Shaping a nanobody against a DUF7674 protein

How does a binder cover exposed leucines while accommodating the lysines, glutamates and polar loops around them? That is the problem posed by this largely helical site on a DUF7674 domain-containing protein from Flavobacterium.

Target sequence: MKTKIYEAIQQWIPDSKNWFDFPSTNDETINQYALLKSVARFCNEKMDSTDEEEAESAKEVIRVINMLYESGNQYTRNAIENEFFTELSTQENPASLKKHLSLLSKESKQGYLKTLLEN

Starting nanobody: ELQLVESGGGLVQAGGSLTVSCAASGRFSSDYVSGWSRQAPGKERELVAGIVIEGLTYYADTVKGRFTISRDNAKNTLYLQMNSLKPEDTAMYYCAALVFKSSPRWKFYWGQGTQVTVSG

The predicted pose of the binder on its target:
């Protein structure tokens, strides 16, 4: 099971095991893509919560994504672009874009811009 | 409806410089995402550069260090300055803009393109 992204999220955010649906098929690539999509939906759902703990949880997830994007191989970066960034962008508006850009690292910001402009 | 019109293309010698411009017929907001793509004969379209209001930029690896994207919001104009041009940069250059809306989230606009030809 290729779980580098799952393991990183759980290691850096121990409370996260109940935040996402973790599909368990025989295809590790499908599992990782589904996880990234679910994680992006979580961020879209929680980022603007009036509950500070919920909003902070979304920010912590983005910080883990930054680490994976910066330190990962091309496979990991492509997976983040194709599933996480793409899903995150589906509900973007000017206010949410500013918020997301403030949380994304320099390399992640550039990858997100690439995702937005390639569609 | 936003309309984008590119200009400034032409013939230039290898090693030369050229600036292409994209004039928008509608109002850019400070939250526009915009950029330049290119398509060379027989190749797929390639995103070359992108820019957001805070000066965050994206450049394809093939143009990093040679091309500079900028936006003049007062003139509703996007620029791409291309230096140290190579024959491989020969392409039709297209301006693109992403206009964010509350619902649907966004709408993507393209120009008709301007031809850049690098000889030598």
């Amino acid at each position: 099971m290729k779980t580098k992204i799952y393991e990183a999220i759980q290691q850096w955010i121990p409370d996260s095991k109940n935040w996402f649906d973790f599909p368990s098929t025989n295809d590790e690539t499908i599992n990782q893509y589904a996880l990234l999509k679910s994680v992006a939906r979580f961020c879209n759902e929680k980022m603007d919560s009036t509950d500070e703990e919920e909003a902070e949880s979304a920010k912590e997830v983005i910080r883990v994504i930054n680490m994976l994007y910066e330190s990962g191989n091309q496979y990991t970066r492509n997976a983040i672009e194709n599933e996480f960034f793409t899903e995150l962008s589906t509900q973007e508006n000017p206010a949410s874009l500013k918020k997301h850009l403030s949380l994304l690292s320099k390399e992640s910001k550039q990858g997100y811009l690439k995702t937005l402009l390639e569609n | 409806e936003l309309q984008l019109v590119e200009s400034g293309g032409g013939l230039v010698q290898a090693g030369g410089s050229l600036t292409v411009s994209c004039a928008a017929s509608g109002r850019f907001s400070s939250d526009y995402v915009s950029g330049w793509s290119r398509q060379a004969p027989g190749k797929e379209r390639e995103l070359v550069a992108g820019i957001v209001i805070e000066g965050l930029t994206y450049y394809a690896d093939t143009v990093k260090g040679r091309f500079t994207i900028s936006r003049d919001n007062a003139k509703n104009t996007l620029y791409l300055q291309m230096n140290s041009l190579k024959p491989e940069d020969t392409a039709m250059y297209y301006c693109a803009a992403l206009v964010f809306k509350s619902s649907p989230r966004w709408k993507f606009y393209w120009g008709q393109g301007t031809q850049v030809t690098v000889s030598g």

All structures and binding changes here come from computer modelling, not measurement. Numbering is sequential along each chain and follows no antibody scheme. Each step makes swaps in the baseline, the best binder so far, within its binding loops, CDR1 to CDR3.

1. Would Asp31Ser, Val52Leu and Tyr58Pro help or hurt the interaction? In CDR1, Asp31 meets target Pro94 and forms a salt bridge with Lys98; in CDR2, Val52 touches target Leu101 and Leu113, and Tyr58 covers Leu113 and Lys114. They are predicted to hurt greatly, so the baseline stays. The variant cannot be placed reliably, leaving its contacts unknown, though proline may distort the backbone.

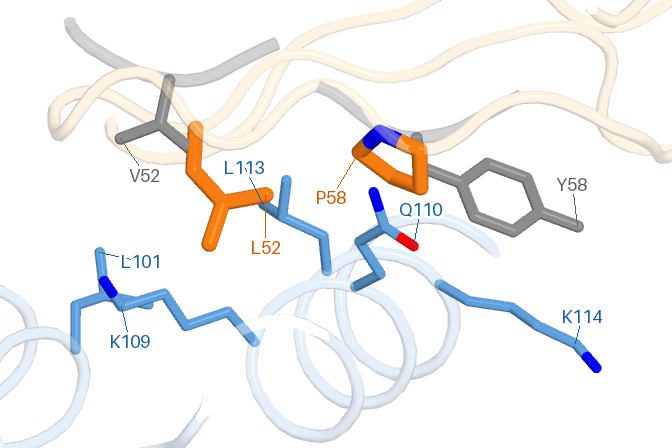
Tyr58Pro and Val52Leu are overlaid on the earlier pose near target Leu101, Leu113 and Lys114, with old side chains gray, new ones orange and target residues blue. These views use one predicted model apiece and draw its polar contacts as dashes; the text counts only contacts that most of the models share.

2. Would Thr57Ala, Phe100Met and Arg105Tyr be expected to raise or lower binding? Phe100 in CDR3 lies against target Glu92, Asn93, Pro94 and Leu97, while binder Thr57 and Arg105 only graze the site. Lower it sharply, most likely, and the swaps are dropped. No dependable pose emerges to show which is responsible.

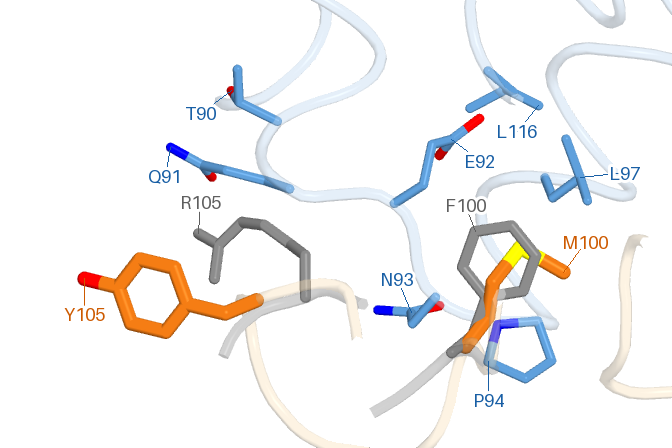
Phe100Met and Arg105Tyr appear beside target Thr90 through Pro94.

3. Is the variant with Ile53Phe, Pro104Ser and Trp106Arg expected to keep, gain or lose binding? Ile53 in CDR2 and Pro104 in CDR3 have no lasting contacts, while Trp106 rests on target Leu116 and Asn119. It is predicted to gain a great deal and becomes the baseline. Phe53 reaches target Leu97, Lys98 and Leu101, Ser104 brushes Thr90 and Gln91, and Arg106 hydrogen-bonds to the backbone and side chain of target Ser89. Both the added hydrophobic cover and the polar anchor plausibly contribute.

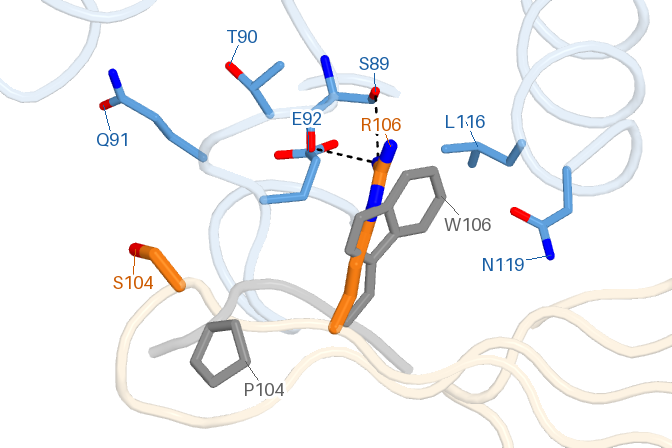
Trp106Arg and Pro104Ser are shown with target Ser89, Gln91, Leu116 and Asn119.

4. Do Ser34Leu and Phe100Met enhance predicted binding? Ser34 in CDR1 skims target Leu117, and Phe100 now touches target Glu92, Asn93, Leu97 and Leu116. Yes, they do, and both carry forward. Leu34 still only skims its neighbor, while Met100 keeps the ring's partners except Asn93. These contacts do not explain the gain.

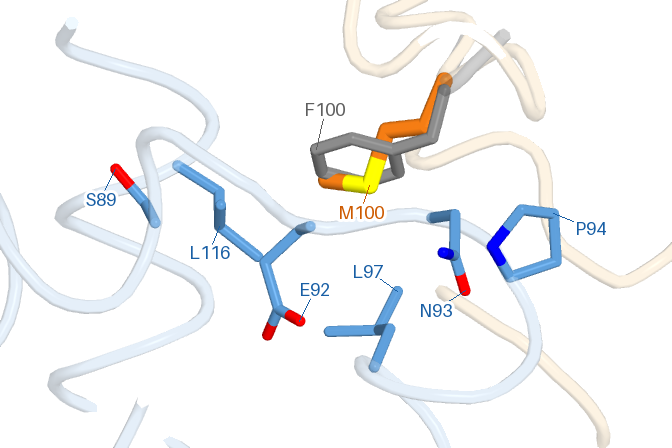
Phe100Met is shown among target Glu92, Asn93, Leu97 and Leu116.

5. Would Tyr58Phe and Met100Arg help or hurt? Tyr58 lies across target Leu113 and Lys114, and Met100 meets target Glu92, Leu97 and Leu116. They hurt modelled binding badly, and the baseline holds. There is no trustworthy pose to inspect, but placing a charge beside leucines could be costly, as could removing the tyrosine hydroxyl.

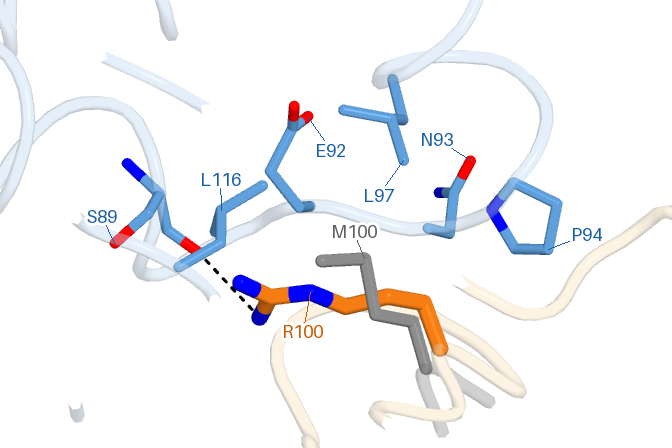
Met100Arg is shown near target Glu92, Leu97 and Leu116.

6. Should Asp31Tyr, Tyr58His and Ser102Thr raise or lower binding? Asp31 touches target Pro94, Tyr58 covers Leu113 and Lys114, and Ser102 in CDR3 grazes Asn93. The prediction is much lower binding, so none is kept. The new residues retain those partners and His58 adds a hydrogen bond to target Gln110, but binder Phe53 leaves target Leu101. The extra bond may not repay the lost hydrophobic cover.

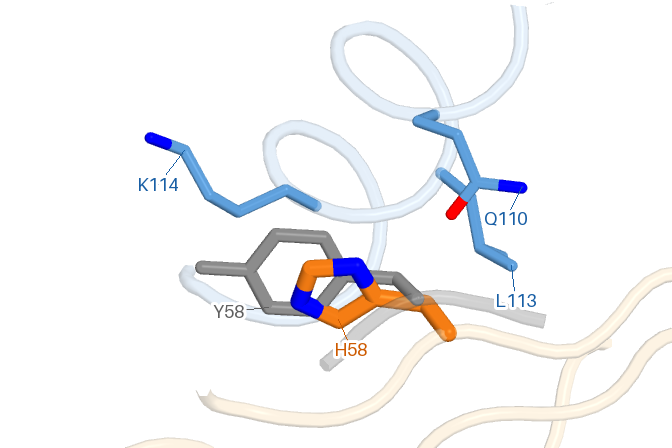
Tyr58His is shown with target Gln110, Leu113 and Lys114.

7. Is a binder carrying Leu34Val and Tyr58His likely to keep, gain or lose binding? Leu34 lightly contacts target Leu117, and Tyr58 rests on Leu113 and Lys114. It is predicted to lose heavily and is set aside. Val34 stays peripheral. His58 bonds to target Gln110 and touches Lys109 and Leu113 but leaves Lys114, while neighboring contacts rearrange. A smaller, more polar ring probably suits this surface less well.

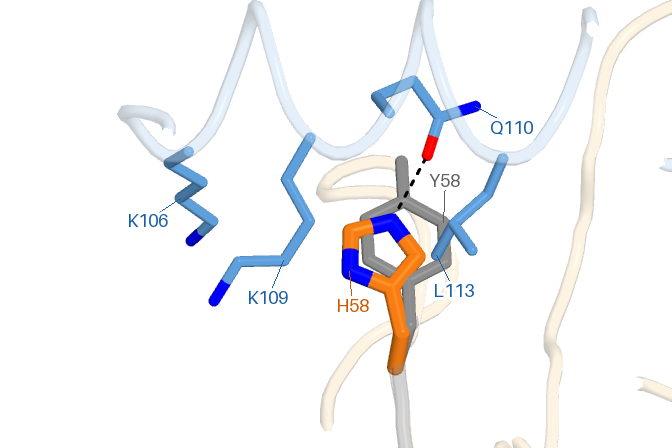
Tyr58His appears near target Lys109, Gln110 and Leu113, with the old binder overlaid on the new pose.

8. Do Asp31Trp, Tyr58Thr and Met100Leu enhance binding? Asp31 meets target Pro94, Tyr58 spans Leu113 and Lys114, and Met100 touches Glu92, Leu97 and Leu116. No, computed binding falls steeply, leaving the baseline unchanged. Trp31 adds target Lys98, but Thr58 reaches only Gln110, Leu100 trades Leu116 for Asn93, and binder Phe53 loses Leu97. Uncovering the target's leucines is a likely cost.

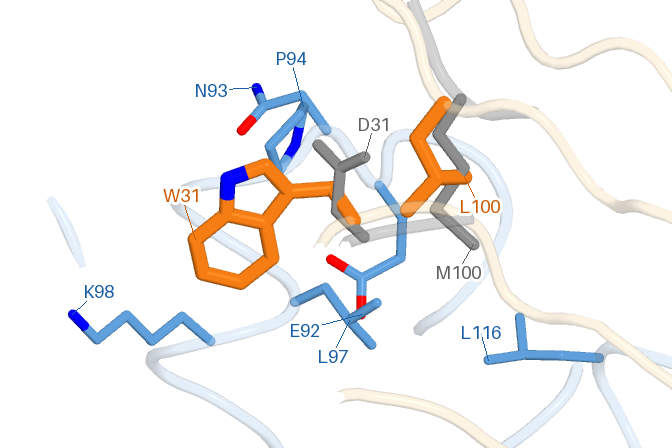
Met100Leu and Asp31Trp are shown around target Glu92, Pro94, Leu97 and Lys98.

9. Would Val33Ile, Leu56Val and Met100Phe help or hurt? Val33 in CDR1 touches target Leu117, Leu56 in CDR2 meets Leu101 and Lys109, and Met100 contacts Glu92, Leu97 and Leu116. They are predicted to help, and all enter the baseline. Ile33 spans target Leu97, Leu113, Leu116 and Leu117, Val56 keeps Lys109, and Phe100 meets Glu92, Asn93 and Leu116. Binder Ser104 also gains a hydrogen bond to the backbone of target Gln91. Isoleucine's extra carbon may fill space among the leucines, although its effect is not isolated.

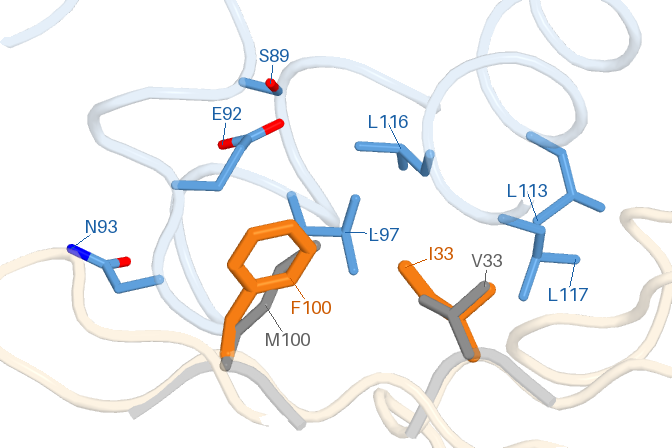
Met100Phe and Val33Ile are shown with target Glu92, Leu97, Leu113, Leu116 and Leu117.

10. Relative to this baseline, would Tyr58Met, Ser104Asn and Arg106Thr raise or lower binding? Tyr58 covers target Leu113 and Lys114, while Ser104 and Arg106 bond to target Gln91 and Ser89. Lower it greatly, the model predicts, so the baseline stands. Met58 keeps tyrosine's partners and adds target Gln110, but Asn104 and Thr106 lose the hydrogen bonds, probably loosening CDR3.

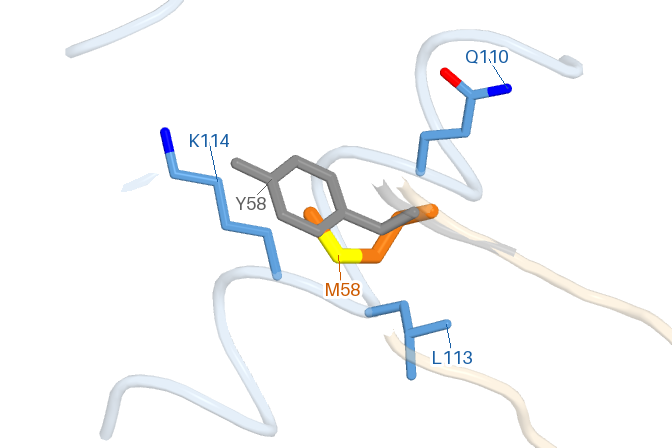
Tyr58Met is shown beside target Gln110, Leu113 and Lys114.

11. With Leu34Tyr, Gly35Ile and Ser104Lys, is binding kept, gained or lost? Leu34 and Gly35 in CDR1 just reach target Leu117, and Ser104 bonds to the Gln91 backbone. A loss is expected, and the swaps are dropped. Ile35 settles against target Leu117 and Tyr34 finds no stable partner, while Lys104 touches Gln91 without the bond. Binder Ile33 loses target Leu113 and Leu116, perhaps because the added bulk shifts CDR1.

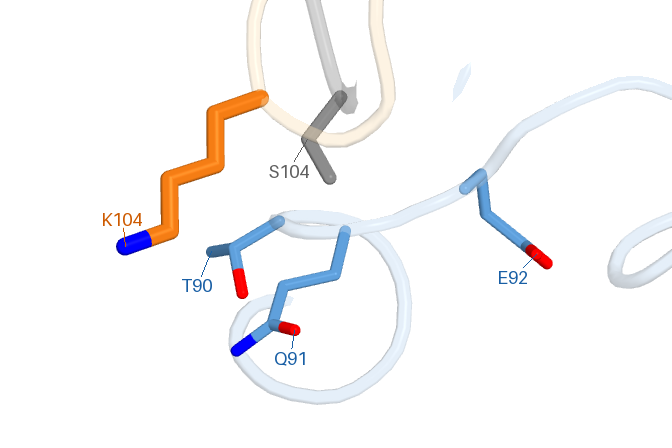
Ser104Lys is shown near target Thr90, Gln91 and Glu92.

12. Do Tyr58Phe and Ser104Asn enhance binding? Tyr58 sits on target Leu113 and Lys114, and Ser104 bonds to Gln91. No, they reduce predicted binding, and neither is kept. Phe58 preserves the ring's contacts and adds target Gln110, but Asn104 disengages, and binder Ile33 and Phe100 lose target Leu113 and Leu116, respectively. Either missing hydroxyl could matter.

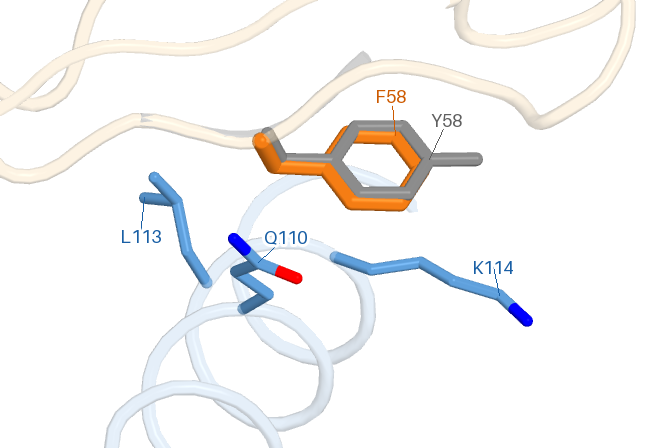
Tyr58Phe is shown with target Gln110, Leu113 and Lys114.

13. Would Val56Leu, Arg105Tyr and Phe108Leu help or hurt? Val56 touches target Lys109; in CDR3, Arg105 has no consistent partner and Phe108 rests on target Leu117. They hurt severely in the prediction, so the baseline remains. Leu56 adds target Leu101, Leu108 adds Asn119, and Tyr105 stays free. However, binder Phe100 loses target Leu116 and Ser104 releases Gln91, suggesting that CDR3 sits differently.

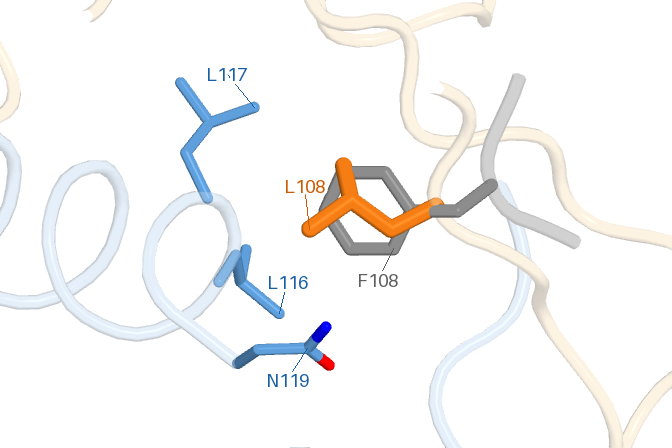
Phe108Leu is shown near target Leu116, Leu117 and Asn119.

14. Should Val56Leu, Ser104Asp and Phe108Leu raise or lower binding? The old residues contact target Lys109, Gln91 and Leu117, respectively. A large drop is predicted, and none carries forward. Leu56 moves to target Leu101, Asp104 merely brushes Thr90, and Leu108 adds Glu118 and Asn119. Binder Ile33, Tyr58 and Phe100 lose target Leu113, Lys114 and Leu116, respectively, so a poorer fit along that helix may contribute.

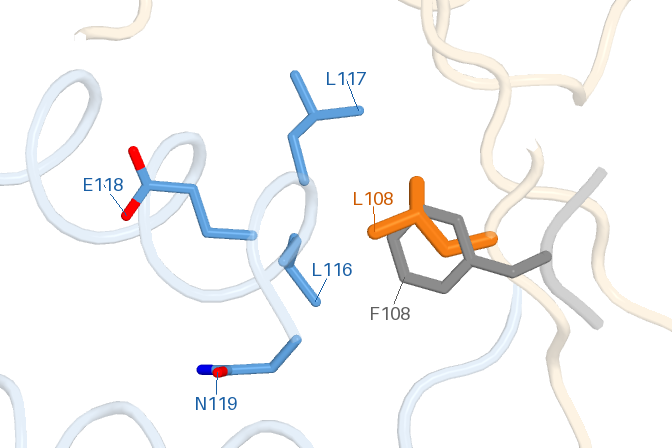
Phe108Leu is shown beside target Leu116 through Asn119.

15. Is the variant with Gly50Arg and Leu98Pro expected to keep, gain or lose binding? Gly50 in CDR2 grazes target Leu113 and Leu117, and Leu98 in CDR3 touches target Leu116. It is predicted to lose a great deal and is discarded. Arg50 forms a salt bridge with target Glu118 and bonds to the backbone of Leu113 and Leu116, yet Pro98 hardly reaches Leu116 and binder Ile33 loses Leu117. Crowding by arginine or loop strain from proline may outweigh the new bonds.

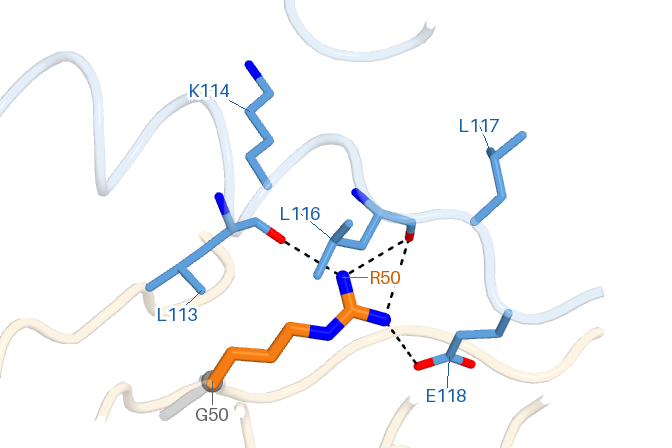
Gly50Arg is shown among target Leu113, Leu116, Leu117 and Glu118.

16. Do Phe53Ile, Val56Leu and Ser104Asp enhance binding? Phe53 covers target Leu97, Lys98 and Leu101, Val56 meets Lys109, and Ser104 bonds to Gln91. No, modelled binding declines, and the baseline holds. Leu56 adds target Leu101, but Ile53 makes no lasting contact and Asp104 only skims target Thr90 through Glu92. The missing ring and hydrogen bond are both plausible causes.

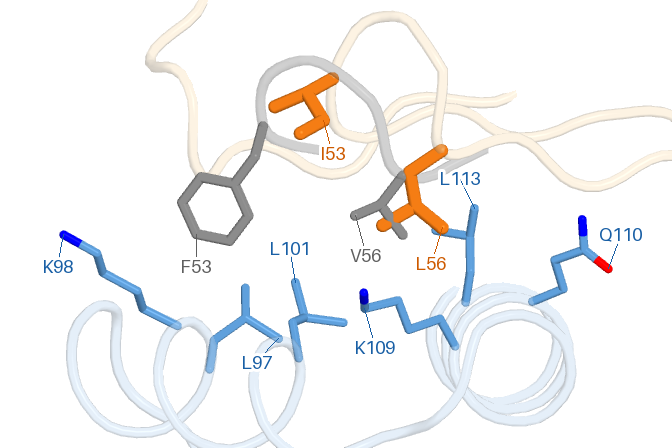
Val56Leu and Phe53Ile are shown with target Leu97, Lys98, Leu101 and Lys109.

The best design overall comes from step 9. It carries Val33Ile, Ser34Leu, Ile53Phe, Leu56Val, Pro104Ser and Trp106Arg, has a confidently modelled interface, and is predicted to bind far better than the start.

Final sequence: ELQLVESGGGLVQAGGSLTVSCAASGRFSSDYILGWSRQAPGKERELVAGIVFEGVTYYADTVKGRFTISRDNAKNTLYLQMNSLKPEDTAMYYCAALVFKSSSRRKFYWGQGTQVTVSG

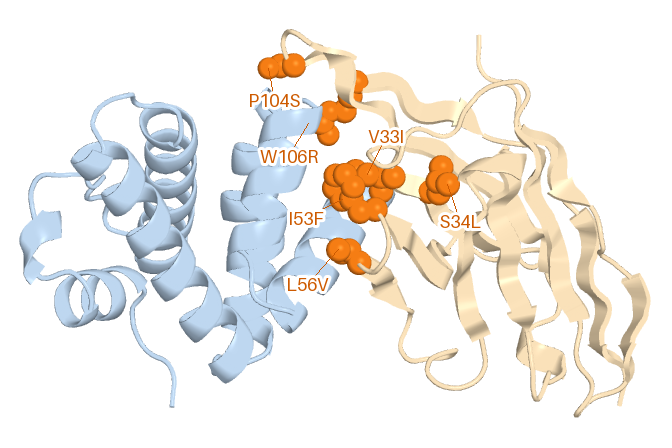
The final complex shows the target in pale blue and the binder in pale orange, with side chains that differ from the start as orange spheres.

What does this target want from a binder? Because the swaps come in groups, each preference is an inference. The predictions favor hydrophobic cover for the target's leucines: binder Ile33 in their midst, Phe53 over Leu97 and Leu101, Tyr58 across Leu113 and Lys114, and Phe108 on Leu117, supported by binder Leu47, Val52 and Leu98. Either phenylalanine or methionine can serve at binder position 100. At the polar rim, they favor a small hydrogen-bonding serine at 104 for target Gln91 and a long arginine at 106 for target Ser89.

They disfavor variants that replace binder Tyr58 or Ser104, shrink the rings at 53 or 108, put proline at 98, or bring arginine against the leucines at 50 or 100. New polar bonds appear to be a poor trade when they come at the expense of existing packing.